Interviewer: A tyrosine sits in a loop at this site, near helices rich in leucine and lysine. What protein is it part of?

Designer: Large ribosomal subunit protein uL13 from Syntrophus aciditrophicus, or possibly one domain of it. Every structure and change in binding described here is predicted, not measured.

Interviewer: The target sequence is: MKTYQAKESEVAREWYLIDAEGQVLGRMASEIARRLRGKHKPEYTPHVDTGDFIVVVNAEKMVLTGKKLRDKIYYHHSGYPGGLKEKTAGKMMQEKPTDVLWLAVKGMLPKNSLGRRMLRKLKVYAGNDHRHEAQCPKVLPL

The starting design, a three-helix minibinder, is: PSPREYLLQAIELVQDEMERGISEEEGGDATIMLIIYFYQYGEEVTSFEDVKRVVREVVAVAMQ

Predicted structure:
């Protein structure tokens, strides 16, 4: 028998659940992007989507900026007027928490069609309920 | 184009910068800063030249 080559139709994909409550957006989005790309897997292949499905709950309770990013914004205002205002961060989390996470992850994926397919495996919910019970997603502690 | 469409263009420019050499951490910081910027000031972005200016400034901050 010749050696098998991994193909997209042969990739085993898992479903994971992330609780976003208290998680810093940047760290969480980076880990999500890594798992959507499949970089956590030994069979990772740059031109093949080897990643998993990610369900995120409680996106409304994530932390928009950590200390490191807030410090960068604070110390450098030349092109970023006003910095991050505290009331604005709270309003963003009330109005657009799922879109904020979606866009952050998008920015960390490839710009090509493969990256768009990876992004479709991300399912984001503002509250703690989701619609993927049948897939039995495994809790992924961050 | 809407402020959201300009934000998507801005994020695509950051993706290009990540391919050219800024780190994943720097690109991630820039993306988050763009999202915040457009939430606060998106109505002031009215052309692709504005998008390019904002991205340039945000990436510079992210690299600090």
């Amino acid at each position: 028998m010749k050696t098998y080559q991994a193909k997209e139709s042969e990739v085993a994909r898992e479903w994971y659940l992330i609780d976003a409550e208290g998680q810093v957006l940047g760290r969480m989005a980076s880990e999500i992007a890594r798992r959507l790309r499949g970089k956590h897997k030994p069979e990772y292949t740059p031109h093949v989507d080897t990643g998993d499905f990610i369900v995120v709950v409680n996106a409304e309770k994530m932390v928009l900026t950590g200390k490191k990013l807030r410090d960068k914004i604070y110390y450098h205002h030349s092109g970023y007027p006003g910095g991050l205002k505290e009331k604005t961060a709270g309003k963003m989390m009330q109005e657009k928490p799922t879109d904020v996470l979606w866009l952050a992850v998008k920015g960390m994926l490839p710009k090509n069609s493969l990256g768009r397919r990876m992004l479709r495996k991300l399912k984001v919910y503002a509250g703690n309920d989701h619609r993927h019970e049948a897939q039995c997603p495994k809790v992924l502690p961050l | 184009p809407s402020p959201r469409e300009y934000l998507l263009q801005a994020i695509e420019l950051v993706q290009d910068e990540m391919e050219r050499g800024i780190s994943e951490e720097e690109g991630g910081d820039a993306t988050i800063m763009l999202i915040i910027y457009f939430y606060q000031y998106g109505e002031e972005v009215t052309s692709f030249e504005d998008v390019k200016r904002v991205v340039r400034e945000v990436v510079a901050v992210a690299m600090q």

Each variant is compared with the parent, the best design so far. In the binder's first helix, Q15 hydrogen-bonds to the backbone of target K106 and L109. In its second, I36 rests against target Y80, L84 and M92. Do Q15D and I36F reduce affinity?

Designer: Yes, predicted affinity falls sharply, and no reliable complex emerges. Aspartate cannot donate hydrogen bonds as glutamine does, and phenylalanine may crowd the hydrophobic patch. Either could be responsible.

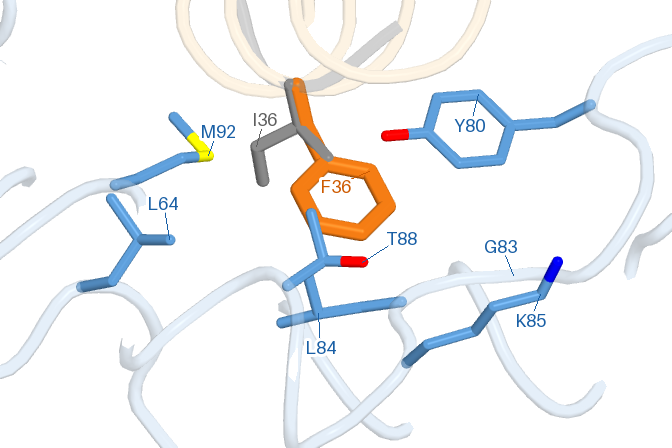
I36F laid onto the parent's pose near target Y80, L84 and M92, with the old side chain gray, the new one orange and target residues blue. Here and below, any dashes link polar atoms that lie close in one sampled model; the text follows the consensus of the predictions, so the two can differ.

Interviewer: Binder E24 pairs with target K39, while binder Y39 touches target T88, K91, M92 and K96 and hydrogen-bonds to E95. Do E24Q and Y39H improve on the parent?

Designer: No, predicted binding is on a par, so the parent stays. Q24 reaches the target's S30 backbone and M108, and H39 keeps T88 and M92. The lost polar links may be dispensable, or offset by new contacts.

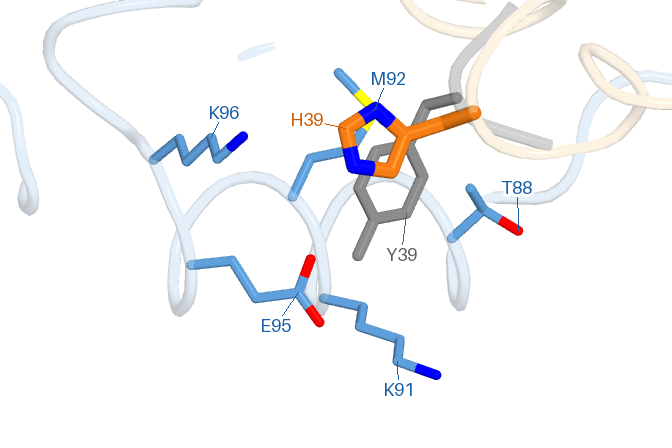
Y39H beside target T88, M92 and E95.

Interviewer: In the second helix, Q40 hydrogen-bonds to target T88 and the G83 backbone, and E44 has no steady partner. Is binding lost with Q40L and E44K?

Designer: No, the prediction is a gain, and this variant becomes the parent. L40 lies against target Y80, while K44 still has no partner. Covering an aromatic ring with leucine may be worth more than the hydrogen bonds, though the charge reversal could also contribute.

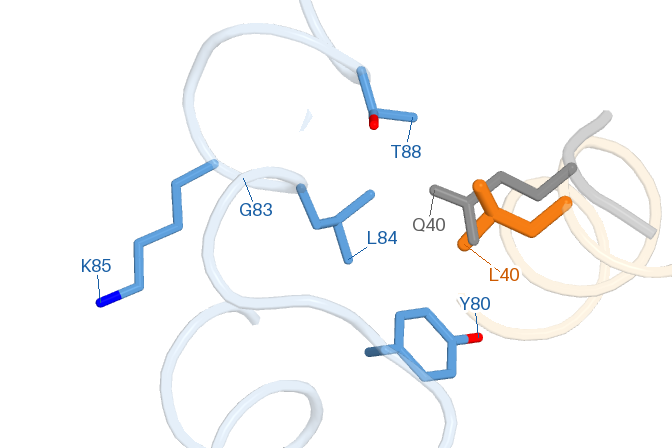
Q40L near target Y80, G83 and T88.

Interviewer: In this parent, binder Q15 keeps its backbone bonds, and I36 touches target L64, L84 and M92. Would Q15M and I36V disrupt binding?

Designer: Yes, severely, by the prediction, which finds no dependable arrangement. Methionine lacks the amide for those bonds, and the shorter valine may leave a gap.

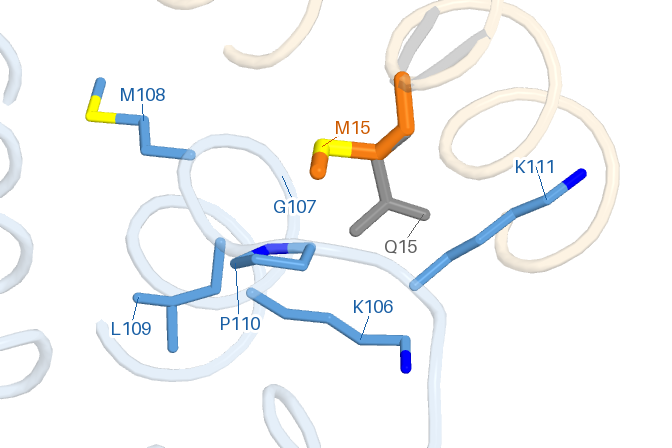
Q15M laid onto the parent's pose beside target K106, L109 and K111.

Interviewer: Binder L7, in the first helix, only grazes target L103, and L40 lies against target Y80. Do L7N and L40W lower affinity?

Designer: Yes, computed affinity drops steeply. N7 still grazes L103, but W40 leaves Y80 for target K87, K91 and the T88 backbone. Binder E25 also loses its salt bridge to target K68. Tryptophan may be too bulky for leucine's spot, or asparagine may destabilize the helix.

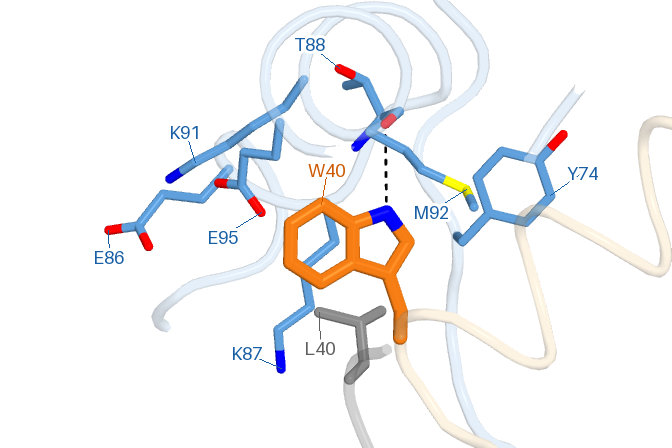
L40W among target K87, T88 and K91.

Interviewer: Binder I35 nestles against target V100, L103 and A104, and its neighbor I36 against L64, L84 and M92. Do I35V and I36W bind better than the parent?

Designer: No, predicted binding declines greatly. V35 only brushes V100, and W36 turns toward target L64, T65 and R70, away from L84 and M92. Shrinking one side chain and enlarging the next seems to spoil the fit.

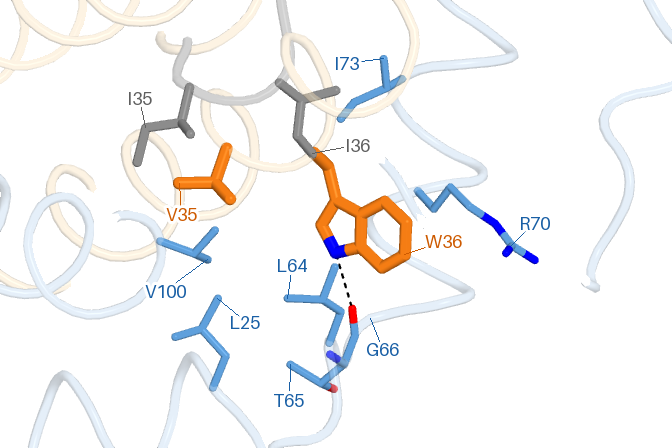
I36W and I35V near target L64, T65, R70 and V100.

Interviewer: Early in the binder's second helix, E26 has no steady contact and G28 just reaches target M108. Do E26Q and G28L cost any binding?

Designer: No, binding is predicted to strengthen, and both changes join the parent. Q26 has no lasting contact, but L28 settles against target G26, S30 and M108. Binder M18 and E24 now touch M108 too, although E24 loses target K39. Leucine probably fills empty space and steadies the helix better than glycine, but its effect isn't separated from that of E26Q.

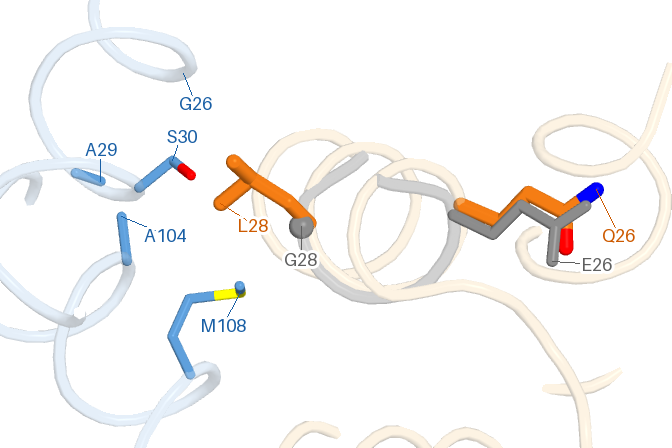
G28L and E26Q, with target G26, S30 and M108.

Interviewer: Binder D16, in the first helix, forms a salt bridge with target K111, and E25, in the second, forms one with K68. Would D16E and E25I disturb binding?

Designer: Yes, the modelled loss is large. E16 keeps its bridge, while I25 finds no partner, and binder I36 slips off target Y80 and M92. I suspect the missing charge beside K68, though the longer E16 could also shift the binder.

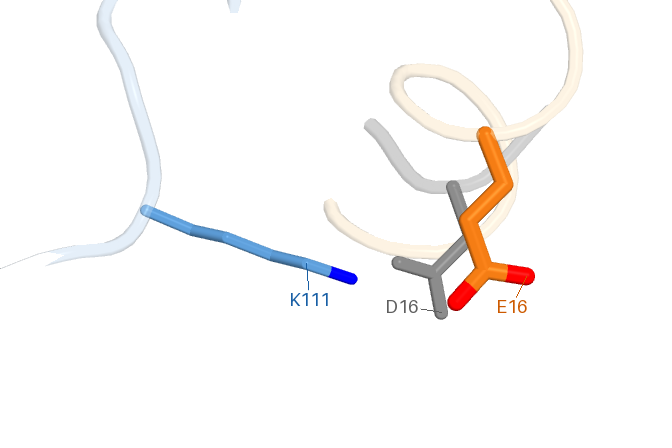
D16E beside target K111.

Interviewer: Binder I11, in the first helix, leans on target L103, which I35 also touches along with V100 and A104. Do I11M and I35F weaken affinity?

Designer: Yes, predicted affinity is far lower, with no trustworthy placement of the binder. Both replacements are hydrophobic, so shape may be the issue. Variants with a smaller and a larger residue at 35 have now fared poorly, each alongside another change.

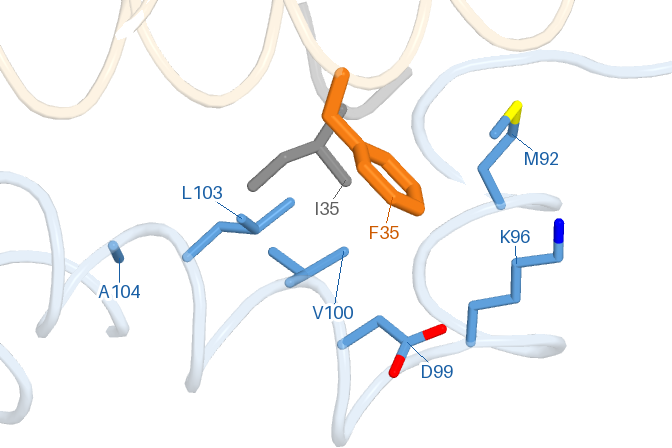
I35F near target V100, L103 and A104.

Interviewer: Binder D16 pairs with target K111, and Y39 contacts target T88, M92, E95 and K96. Is binding improved by D16P and Y39I?

Designer: No, it is predicted to be much worse, and the pose is uncertain. Proline removes the charge and tends to break a helix. Histidine was tolerated at 39, so I suspect the proline, though isoleucine may be a poor substitute for a flat ring.

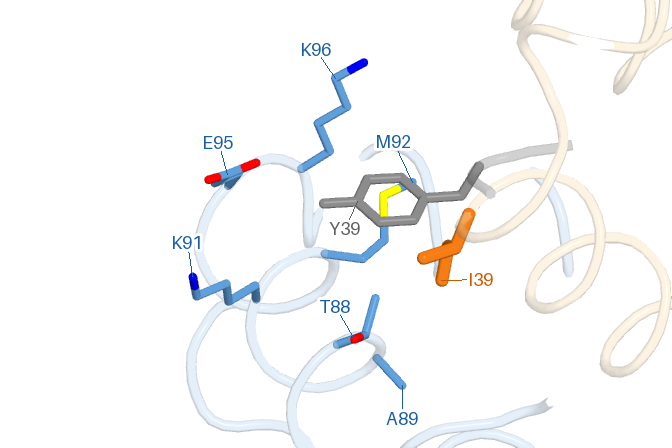
Y39I among target T88, M92, E95 and K96.

Interviewer: Binder Q15 bonds to the target backbone at K106 and L109, and Q64, at the binder's tail, skims target K72. Is binding lost with Q15D and Q64Y?

Designer: Yes, computed binding declines heavily. Y64 meets target H76. D15 gives up the backbone bonds and pairs with target K111, which binder E12 and D16 no longer contact. The new salt bridge seems merely to replace an existing one.

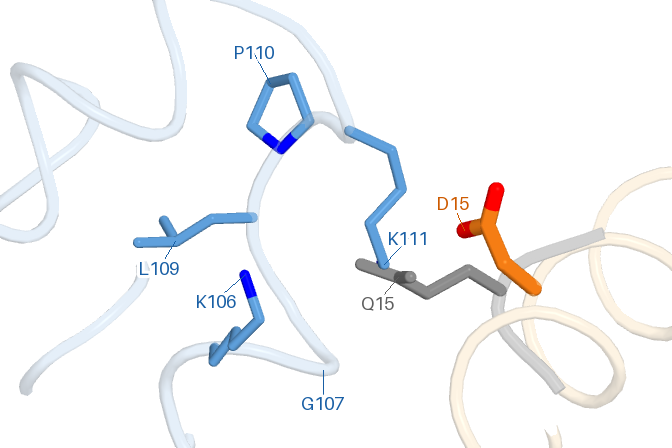
Q15D near target K106, L109 and K111.

Interviewer: Binder Y37, in the second helix, rests on target Y80 and makes a backbone hydrogen bond there, while Q15 holds the K106 and L109 backbone. Would Q15M with Y37H disrupt binding?

Designer: Yes, the prediction is far worse and gives no convincing complex. Q15M has now fared this way with different partners, which points toward the lost amide without clearing Y37H.

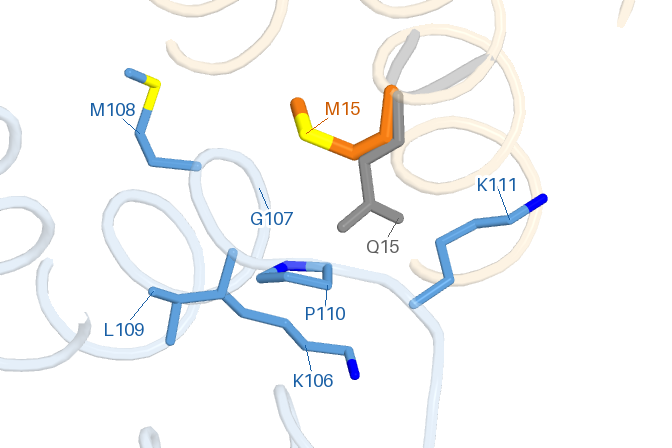
Q15M laid onto the parent's pose near target K106, G107 and L109.

Interviewer: Binder I36 now touches target L64, Y80, L84 and M92, and Y41, further along its helix, hydrogen-bonds to the target's G79 backbone. Do I36L and Y41H reduce affinity?

Designer: Yes, predicted affinity decreases, though less than in the other variants at 36. L36 keeps L84 and M92 but loses L64 and Y80, and H41 has no steady partner. Leucine's different branching and histidine's shorter reach could each matter.

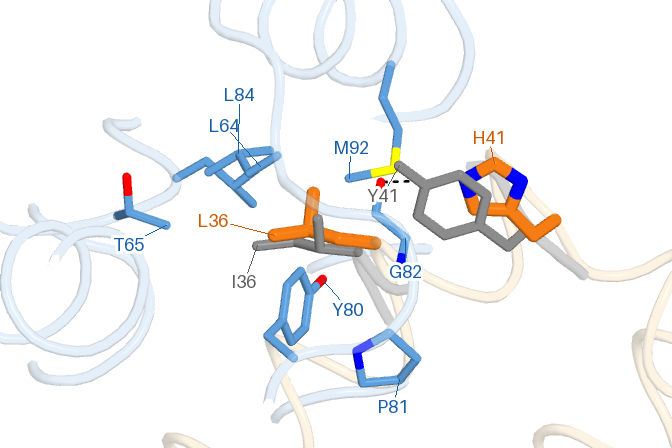
I36L and Y41H near target L64, Y80, L84 and M92.

Interviewer: Binder L34 is in slight contact with target Y80, and E57, in the third helix, has no regular partner. Do L34I and E57H improve on the parent?

Designer: No, modelled binding is about equal, so neither is kept. I34 makes no steady contact, and H57 touches target S78. Both positions appear peripheral.

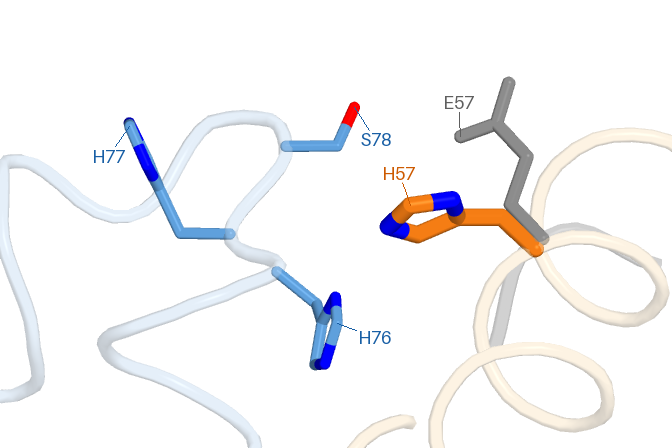
E57H beside target H76, H77 and S78.

Interviewer: Take binder Q15 again, bonded to the target backbone, and I36, amid target L64, Y80, L84 and M92. Is binding lost with Q15E and I36D?

Designer: Yes, the predicted loss is large, with no settled pose. Glutamate has glutamine's shape but lacks its hydrogen-bond donor, and aspartate would put a charge in a greasy patch.

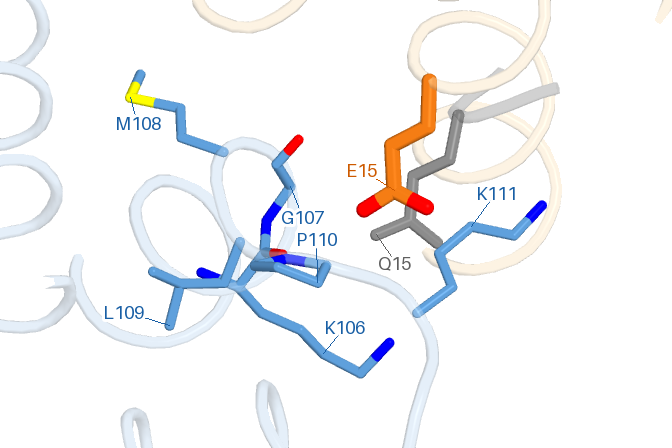
Q15E beside target K106, L109 and K111.

Interviewer: Binder L28 sits against target G26, S30 and M108, and Y41 bonds to the target's G79 backbone. Would L28W and Y41S disrupt binding?

Designer: Yes, binding is expected to suffer badly, and the binder's position is unclear. Tryptophan may overfill the space that takes leucine, and serine is probably too short to reach G79.

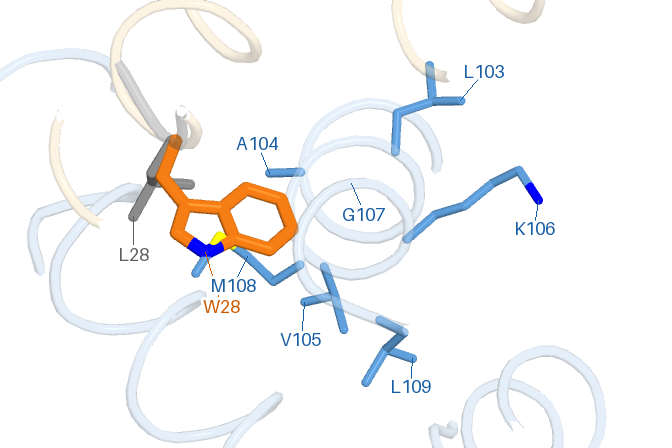
L28W laid onto the parent's pose near target A104, G107 and M108.

Interviewer: Which design comes out best overall?

Designer: The one carrying E26Q, G28L, Q40L and E44K. It is predicted to bind far better than the start, with a confidently modelled interface.

Its sequence is: PSPREYLLQAIELVQDEMERGISEEQGLDATIMLIIYFYLYGEKVTSFEDVKRVVREVVAVAMQ

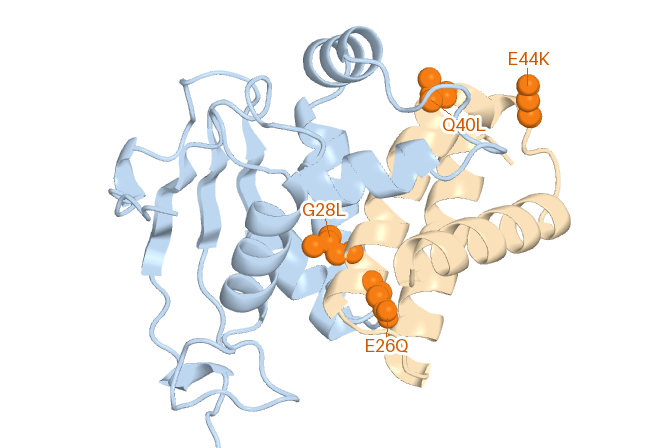
The final complex, with the target pale blue, the binder pale orange and side chains that differ from the start as orange spheres.

Interviewer: What does this target want from a binder?

Designer: Since the changes come in pairs, each preference is an inference. The predictions favor medium-sized hydrophobic side chains along the binder's second helix: leucine at 28 against target M108, isoleucine at 35 against V100, L103 and A104, isoleucine at 36 against L64, Y80, L84 and M92, and leucine at 40 against Y80. Binder I32 and M33, never varied, cover target L69.

Around that core, they favor glutamine at binder position 15 for the target's K106 and L109 backbone, tyrosine at 41 to reach G79, and acidic residues at 16 and 25 facing K111 and K68. Binder positions 24, 34 and 57 look more forgiving, and 39 accepts histidine.

They argue against large aromatic rings at binder positions 28, 35, 36 and 40, against valine at 35 or 36, against a charge in the hydrophobic patch or a proline in the first helix, and against giving up the amide at 15.